Designing a nanobody against a Chryseobacterium RNase A-like domain

The site on this RNase A-like domain-containing protein, from an unclassified Chryseobacterium, posed a problem of mixed chemistry. Its helices placed arginines and lysine among aliphatic side chains, next to a strand and a small polar loop. A binder had to accommodate positive charge, greasy surface and hydrogen-bonding groups within a short distance of one another.

Target sequence: MATSVTPAPAEASTFTNEAVAESVIRSTIRSNRTAIKSWLKGSNSVDNLVLEYNGVNNIGRGIMRNTGIINELNNARIVLKSNGSGNYFILTAFPK

Starting nanobody: EVQLVESGGGLVQAGGSLRLSCVASGITDDSDYMAWYRQPPGNERDWVATISGDKIDYADSVKGRFTVSRDNAKNTLYLQMNSLEPEDTATYYCWDQFDFIWGQGTLVTVSS

Numbering runs sequentially along each chain, without an antibody scheme. Every structure and outcome here was predicted by a model, and none was tested experimentally.

At the start, the binder's Asp29 and Asp30 in CDR1 formed salt bridges with the target's Arg33 and Lys37, respectively. In CDR3, Gln97 contacted the target's Asn87 and Tyr88, Asp99 paired with its Arg33, and Phe98 and Phe100 lay against its helical face. Each trial was made from, and compared with, the best design so far, called the working design. Substitutions always refer to the binder.

The first trial combined Asp30Glu with Asp57Thr in CDR2, and computed binding stayed about level. Glutamate retained the charge that had paired with the target's Lys37, while Asp57 had no stable contact to lose. The variant could not be placed reliably, so its contacts were unknown, and it was not kept.

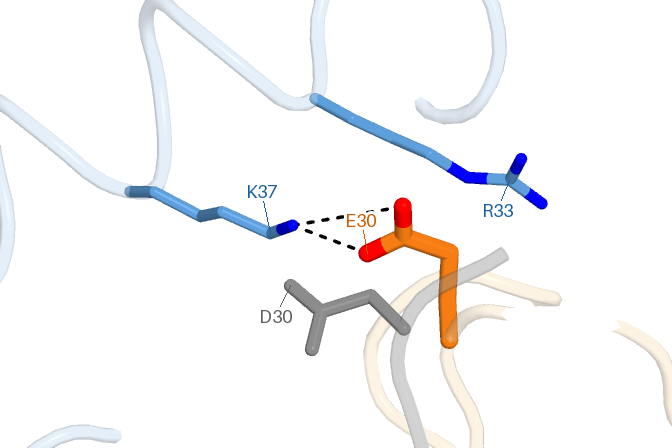
Asp30Glu near the target's Arg33 and Lys37, with the old side chain gray, the new one orange and target residues blue, as in all close-ups. Here and below, any dashes link polar atoms that lie close in one sampled model; the text counts only contacts that most of the models share.

With Phe98Ser and Asp99Lys, computed binding went down, and the pose was uncertain. Phe98 had rested on the target's Arg33, Ile36, Lys37 and Leu40, a surface serine could hardly cover. Lysine brought positive charge where aspartate had paired with that arginine. Either change could have been responsible.

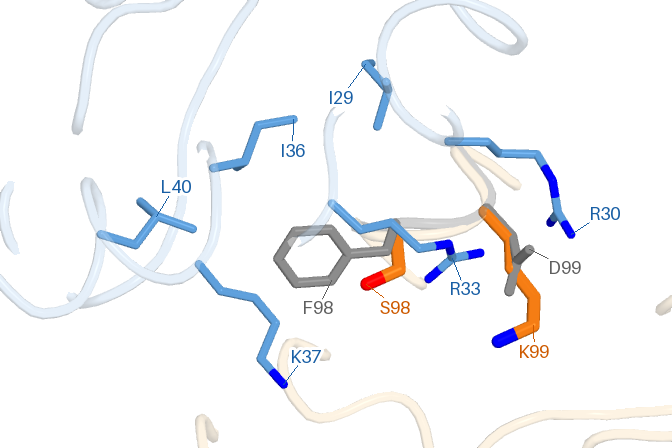
Phe98Ser and Asp99Lys, laid onto the earlier pose, with the target's Arg33, Ile36, Lys37 and Leu40.

Asp30Ser with Phe100Asn also lowered computed binding, leaving no dependable pose. Serine removed the charge facing the target's Lys37, and asparagine put a small amide where the ring had touched the target's Ile25, Arg26, Ile29 and Ile90. Lost nonpolar contact was a plausible cause, though not an isolated one.

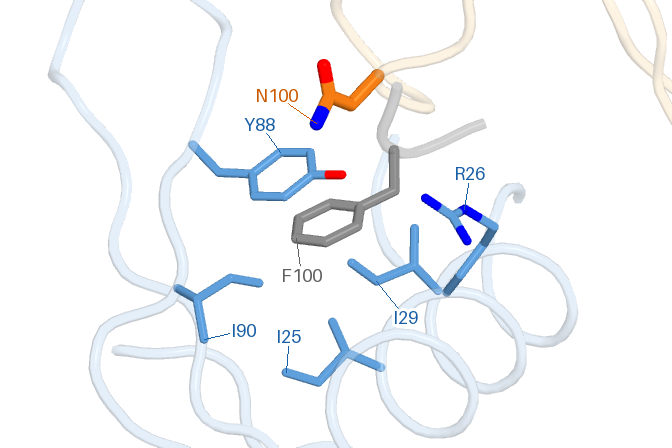
Phe100Asn beside the target's Ile25, Arg26, Ile29, Tyr88 and Ile90.

Asp57Tyr was tried alone, and computed binding went up. Where aspartate had made no lasting contact, tyrosine lay against the target's Ser85 and Gly86, whose exposed loop backbone probably suited a flat ring. The binder's Thr50 also reached the target's Asn87 and its Asp30 gained a salt bridge to the target's Arg33, while Phe100 lost touch with the target's Ile29. This became the working design.

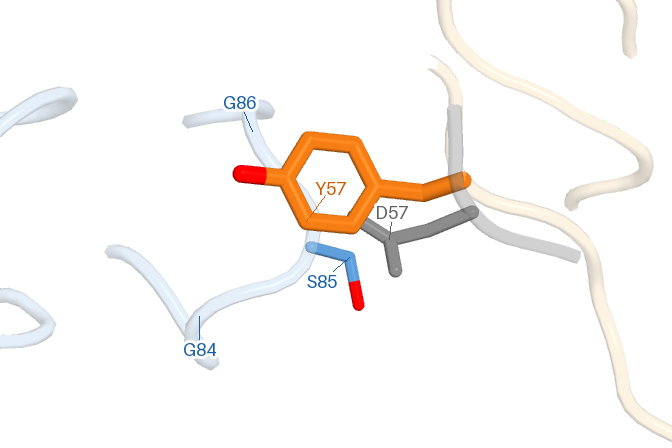
Asp57Tyr at the target loop of Gly84, Ser85 and Gly86.

Phe98Asp sent computed binding sharply down, with no reliable placement. The ring had contacted the target's Arg33, Ile36 and Lys37. Although these included positive residues, a carboxylate was a poor replacement, suggesting that position 98 relied on the isoleucine and the hydrocarbon stems of the charged side chains.

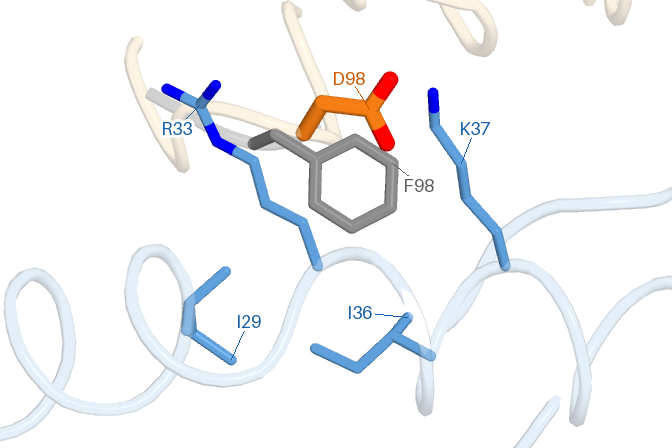
Phe98Asp with the target's Ile29, Arg33, Ile36 and Lys37.

When Asp30Gln and Tyr57Gln were made together, computed binding fell. The neutral amides gave up both the salt bridges to the target's Arg33 and Lys37 and the ring on its Ser85 and Gly86. No trustworthy pose showed which loss mattered more.

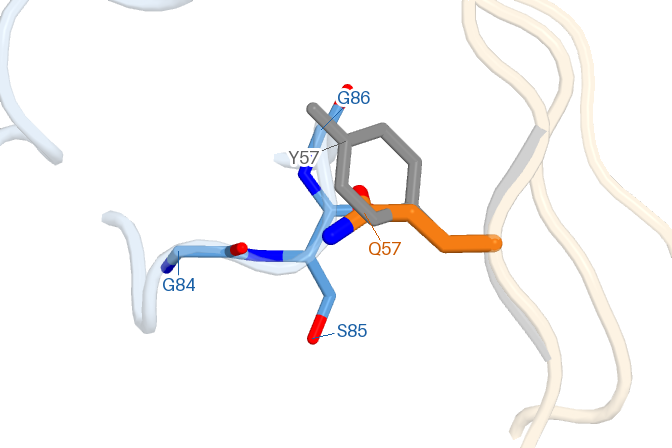
Tyr57Gln, laid onto the earlier pose, near the target's Gly84, Ser85 and Gly86.

Asp30Ile and Phe100Met left computed binding essentially unchanged. Ile30 made no consistent contact, so the salt bridges at that position appeared dispensable in this combination. Met100 kept the packing on the target's Ile25 and Arg26 and the backbone hydrogen bond to the latter, trading the target's Tyr88 and Ile90 for its Ile29. The binder's Tyr33 gained contact with the target's Leu40, while its Tyr37 and Gln97 lost hydrogen bonds to the target's Asn87. The pair was not adopted.

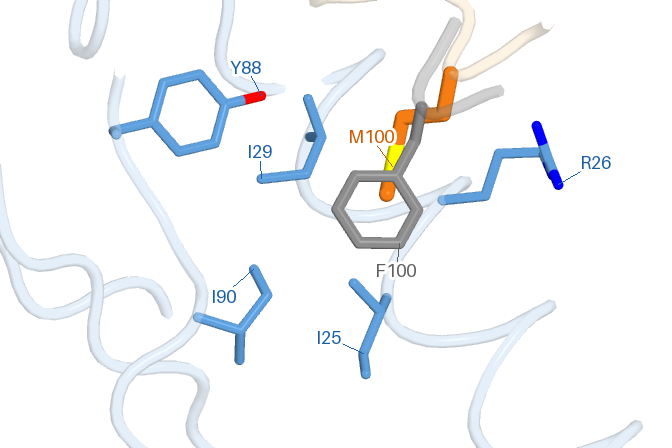
Phe100Met among the target's Ile25, Arg26, Ile29, Tyr88 and Ile90.

Phe100Gly on its own took computed binding down, and the model settled on no clear pose. Glycine left no side chain to cover the target's Ile25, Arg26, Tyr88 and Ile90, and its flexibility may also have loosened CDR3.

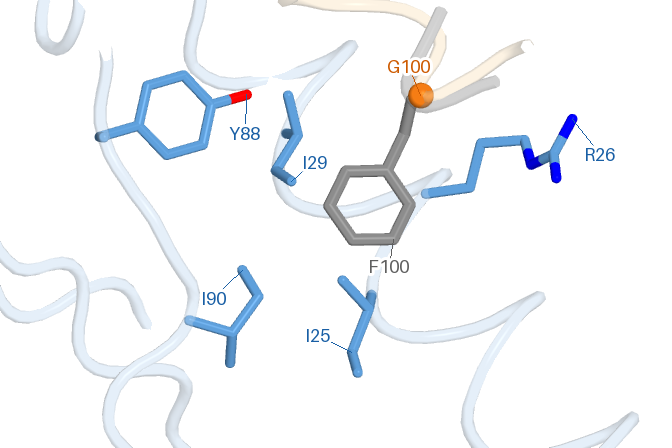
Phe100Gly facing the target's Ile25, Arg26, Ile29, Tyr88 and Ile90.

After Phe98Tyr, computed binding dropped and the placement was doubtful. Only a hydroxyl had been added to the ring that sat on the target's Arg33, Ile36 and Lys37. This spot may have had little tolerance for extra length or polarity.

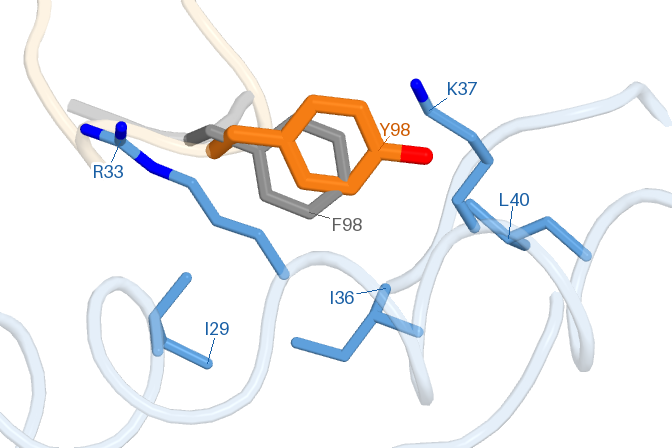
Phe98Tyr next to the target's Ile29, Arg33, Ile36, Lys37 and Leu40.

The pairing of Asp30Met and Tyr57Phe reduced computed binding. Phenylalanine still lay on the target's Ser85 and Gly86, but methionine replaced the salt bridges with no persistent contact, and the binder's Gln97 lost its hydrogen bond to the target's Asn87. Similar losses had been tolerated in the Ile30 variant, so the contacts did not fully explain the decline.

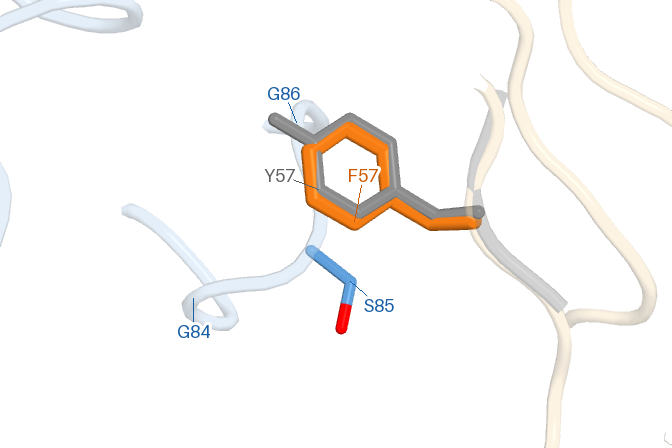
Tyr57Phe against the target's Gly84, Ser85 and Gly86.

Phe100Val made no appreciable difference to computed binding and was set aside. Valine kept the backbone hydrogen bond to the target's Arg26 and touched that residue and Ile29, although it fell short of the target's Ile25, Tyr88 and Ile90. A modest nonpolar side chain apparently sufficed.

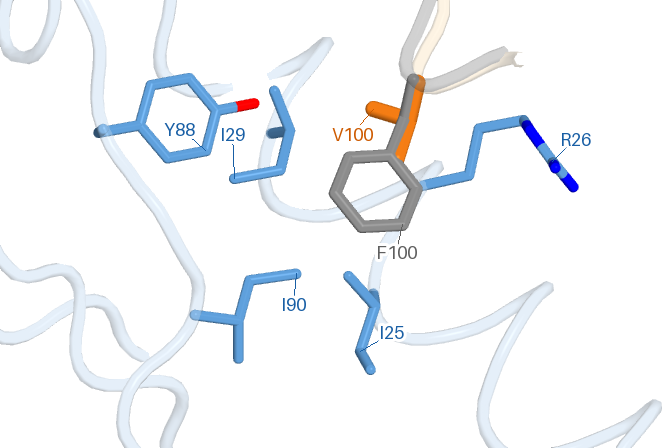
Phe100Val with the target's Ile25, Arg26, Ile29, Tyr88 and Ile90.

Phe98Leu and Asp99Ile together drove computed binding up by a large margin. Leucine covered the target's Arg33, Ile36 and Lys37 as the ring had, perhaps fitting them more comfortably. Position 99 lost its salt bridge to the target's Arg30, and its backbone hydrogen bond moved from the target's Arg26 to that residue. The binder's Glu1 now paired with the same Arg30, its Tyr33 met the target's Leu40, and its Gln97 exchanged a hydrogen bond to the target's Asn87 for one to the backbone of Tyr88. Neither substitution could be credited alone, and both entered the working design.

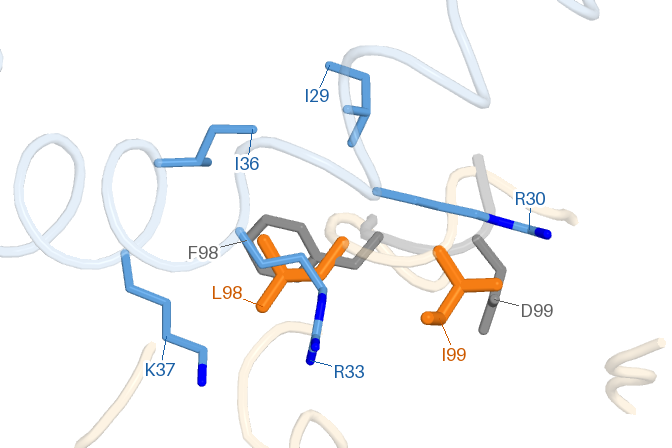
Phe98Leu and Asp99Ile along the target's Ile29, Arg30, Arg33, Ile36 and Lys37.

With Gly53Asp in CDR2 and Phe100Tyr, computed binding held steady. Aspartate added a salt bridge to the target's Lys41 where glycine had made no regular contact, and tyrosine reproduced the contacts of Phe100. The new ion pair brought no evident net benefit, possibly because water competed for it, and neither change was retained.

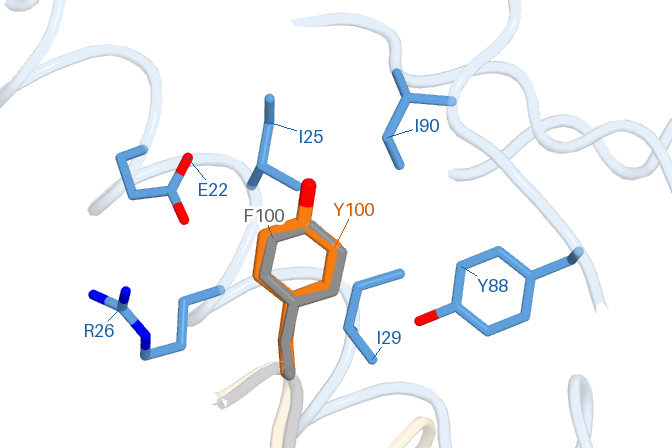
Phe100Tyr near the target's Glu22, Ile25, Arg26, Ile29, Tyr88 and Ile90.

Asp29Val, Leu98Tyr and Phe100Arg were combined, and computed binding fell steeply, without a credible pose. Asp29 had no firm contact in the working design. Tyrosine at 98 had already fared poorly, and arginine at 100 brought positive charge toward the target's isoleucines and Arg26, making these the likelier causes.

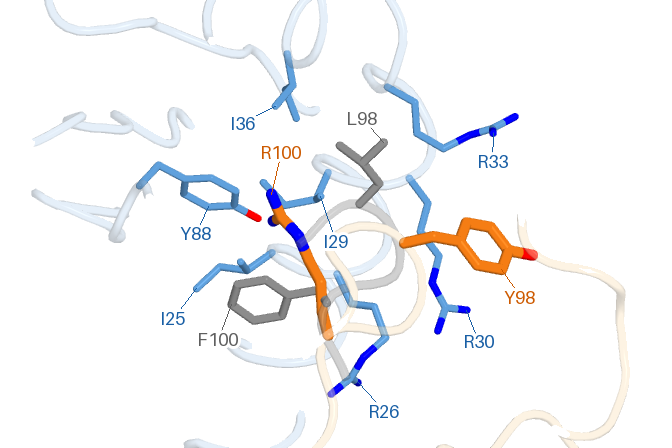
Phe100Arg and Leu98Tyr, laid onto the earlier pose, with the target's Ile25, Arg26, Arg33 and Ile36.

Asp30Gly, Ser52Asp and Ile99Gly produced a large drop in computed binding, with the pose unresolved. The set removed salt bridges to the target's Arg33 and Lys37, put charge where CDR2 touched its Gly86, and made the backbone bonded to its Arg30 more flexible. This trial could not separate those effects.

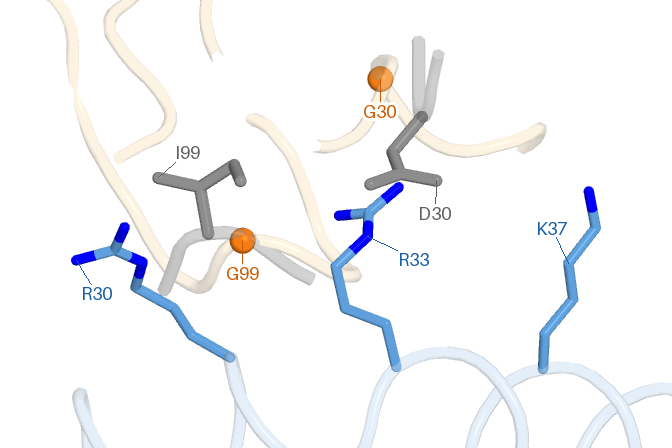
Ile99Gly and Asp30Gly opposite the target's Arg30, Arg33 and Lys37.

For Asp30Tyr with Tyr57Leu, computed binding went down. Tyr30 leaned on the target's Arg33 in place of the salt bridges, and Leu57 touched the target's Ser85 but no longer its Gly86. New packing between the binder's Ile99 and the target's Arg30 evidently did not compensate.

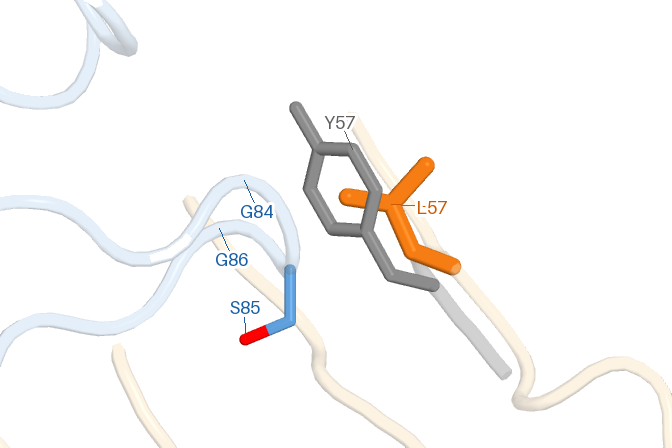
Tyr57Leu beside the target's Gly84, Ser85 and Gly86.

Ser52Asp alone cut computed binding severely, so it could have accounted for much of the loss in the earlier set that included it. Aspartate still touched the target's Gly86, while the binder's Tyr33 shifted from the target's Leu40 to its Lys41. These small changes explained little, though a carboxylate pressed against loop backbone may have been costly to strip of water.

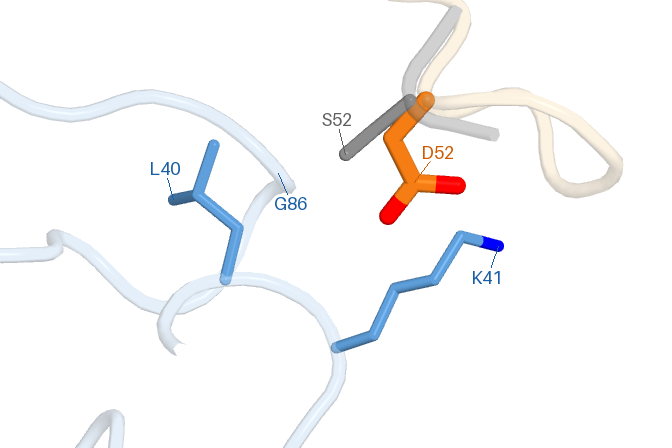
Ser52Asp with the target's Leu40, Lys41 and Gly86.

Tyr57Asp, Gln97Met and Ile99Glu raised computed binding. Asp57 replaced the ring's packing across the loop with a hydrogen bond and contact to the target's Ser85. Met97 gave up side-chain hydrogen bonds to the backbone of the target's Gly86 and Tyr88, but packed on its Asn87 and Tyr88 and kept its own backbone bond to the latter. Glu99 retained the backbone bond to the target's Arg30 and added salt bridges to that residue and Arg33, probably helped by its reach. The binder's Thr50 lost its loop contacts. All three substitutions were carried forward, their individual contributions unknown.

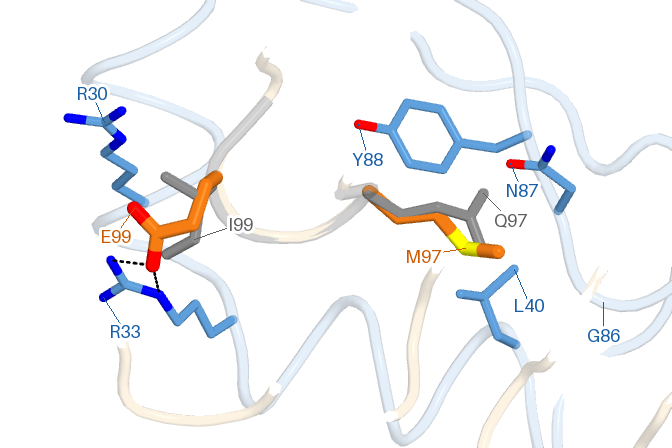
Gln97Met and Ile99Glu with the target's Arg30, Arg33, Leu40, Gly86, Asn87 and Tyr88.

That working design was the best overall, with a confidently modelled interface and computed binding far above the start. Because position 57 had returned to aspartate, it differed from the starting nanobody only by Gln97Met, Phe98Leu and Asp99Glu.

Final nanobody: EVQLVESGGGLVQAGGSLRLSCVASGITDDSDYMAWYRQPPGNERDWVATISGDKIDYADSVKGRFTVSRDNAKNTLYLQMNSLEPEDTATYYCWDMLEFIWGQGTLVTVSS

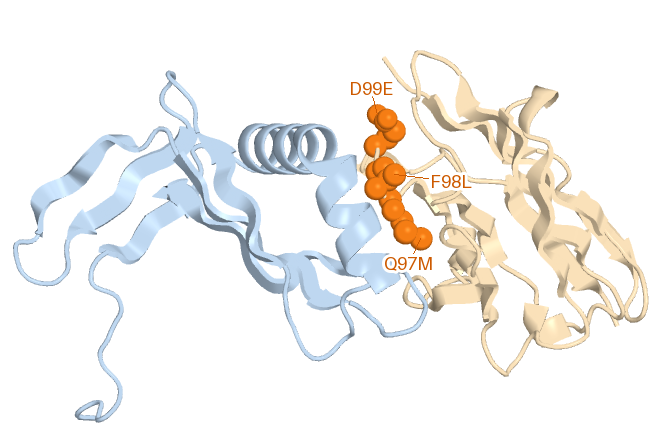
The final complex, with the target pale blue, the binder pale orange and side chains that differ from the start as orange spheres.

The predictions favored an interface carried by binder positions 97 to 100. Position 98 suited a hydrocarbon side chain against the target's Arg33, Ile36 and Lys37, with leucine in the best designs. Position 100 accepted phenylalanine, tyrosine, methionine or valine on the patch around the target's Arg26 and Ile29. The best combination placed methionine at 97 against the target's Asn87 and Tyr88, and glutamate at 99 between its Arg30 and Arg33, although isoleucine at 99 showed that this charge was not essential. Around that core, the predictions favored serine at 52 beside the target's Gly86, and tyrosine or aspartate at 57 depending on context. Aspartate at 30 was worth keeping but not indispensable. They disfavored aspartate at 52, aspartate or tyrosine at 98, and glycine at 100. Serine at 98, lysine or glycine at 99, and asparagine or arginine at 100 were also suspect, though tested only in combinations.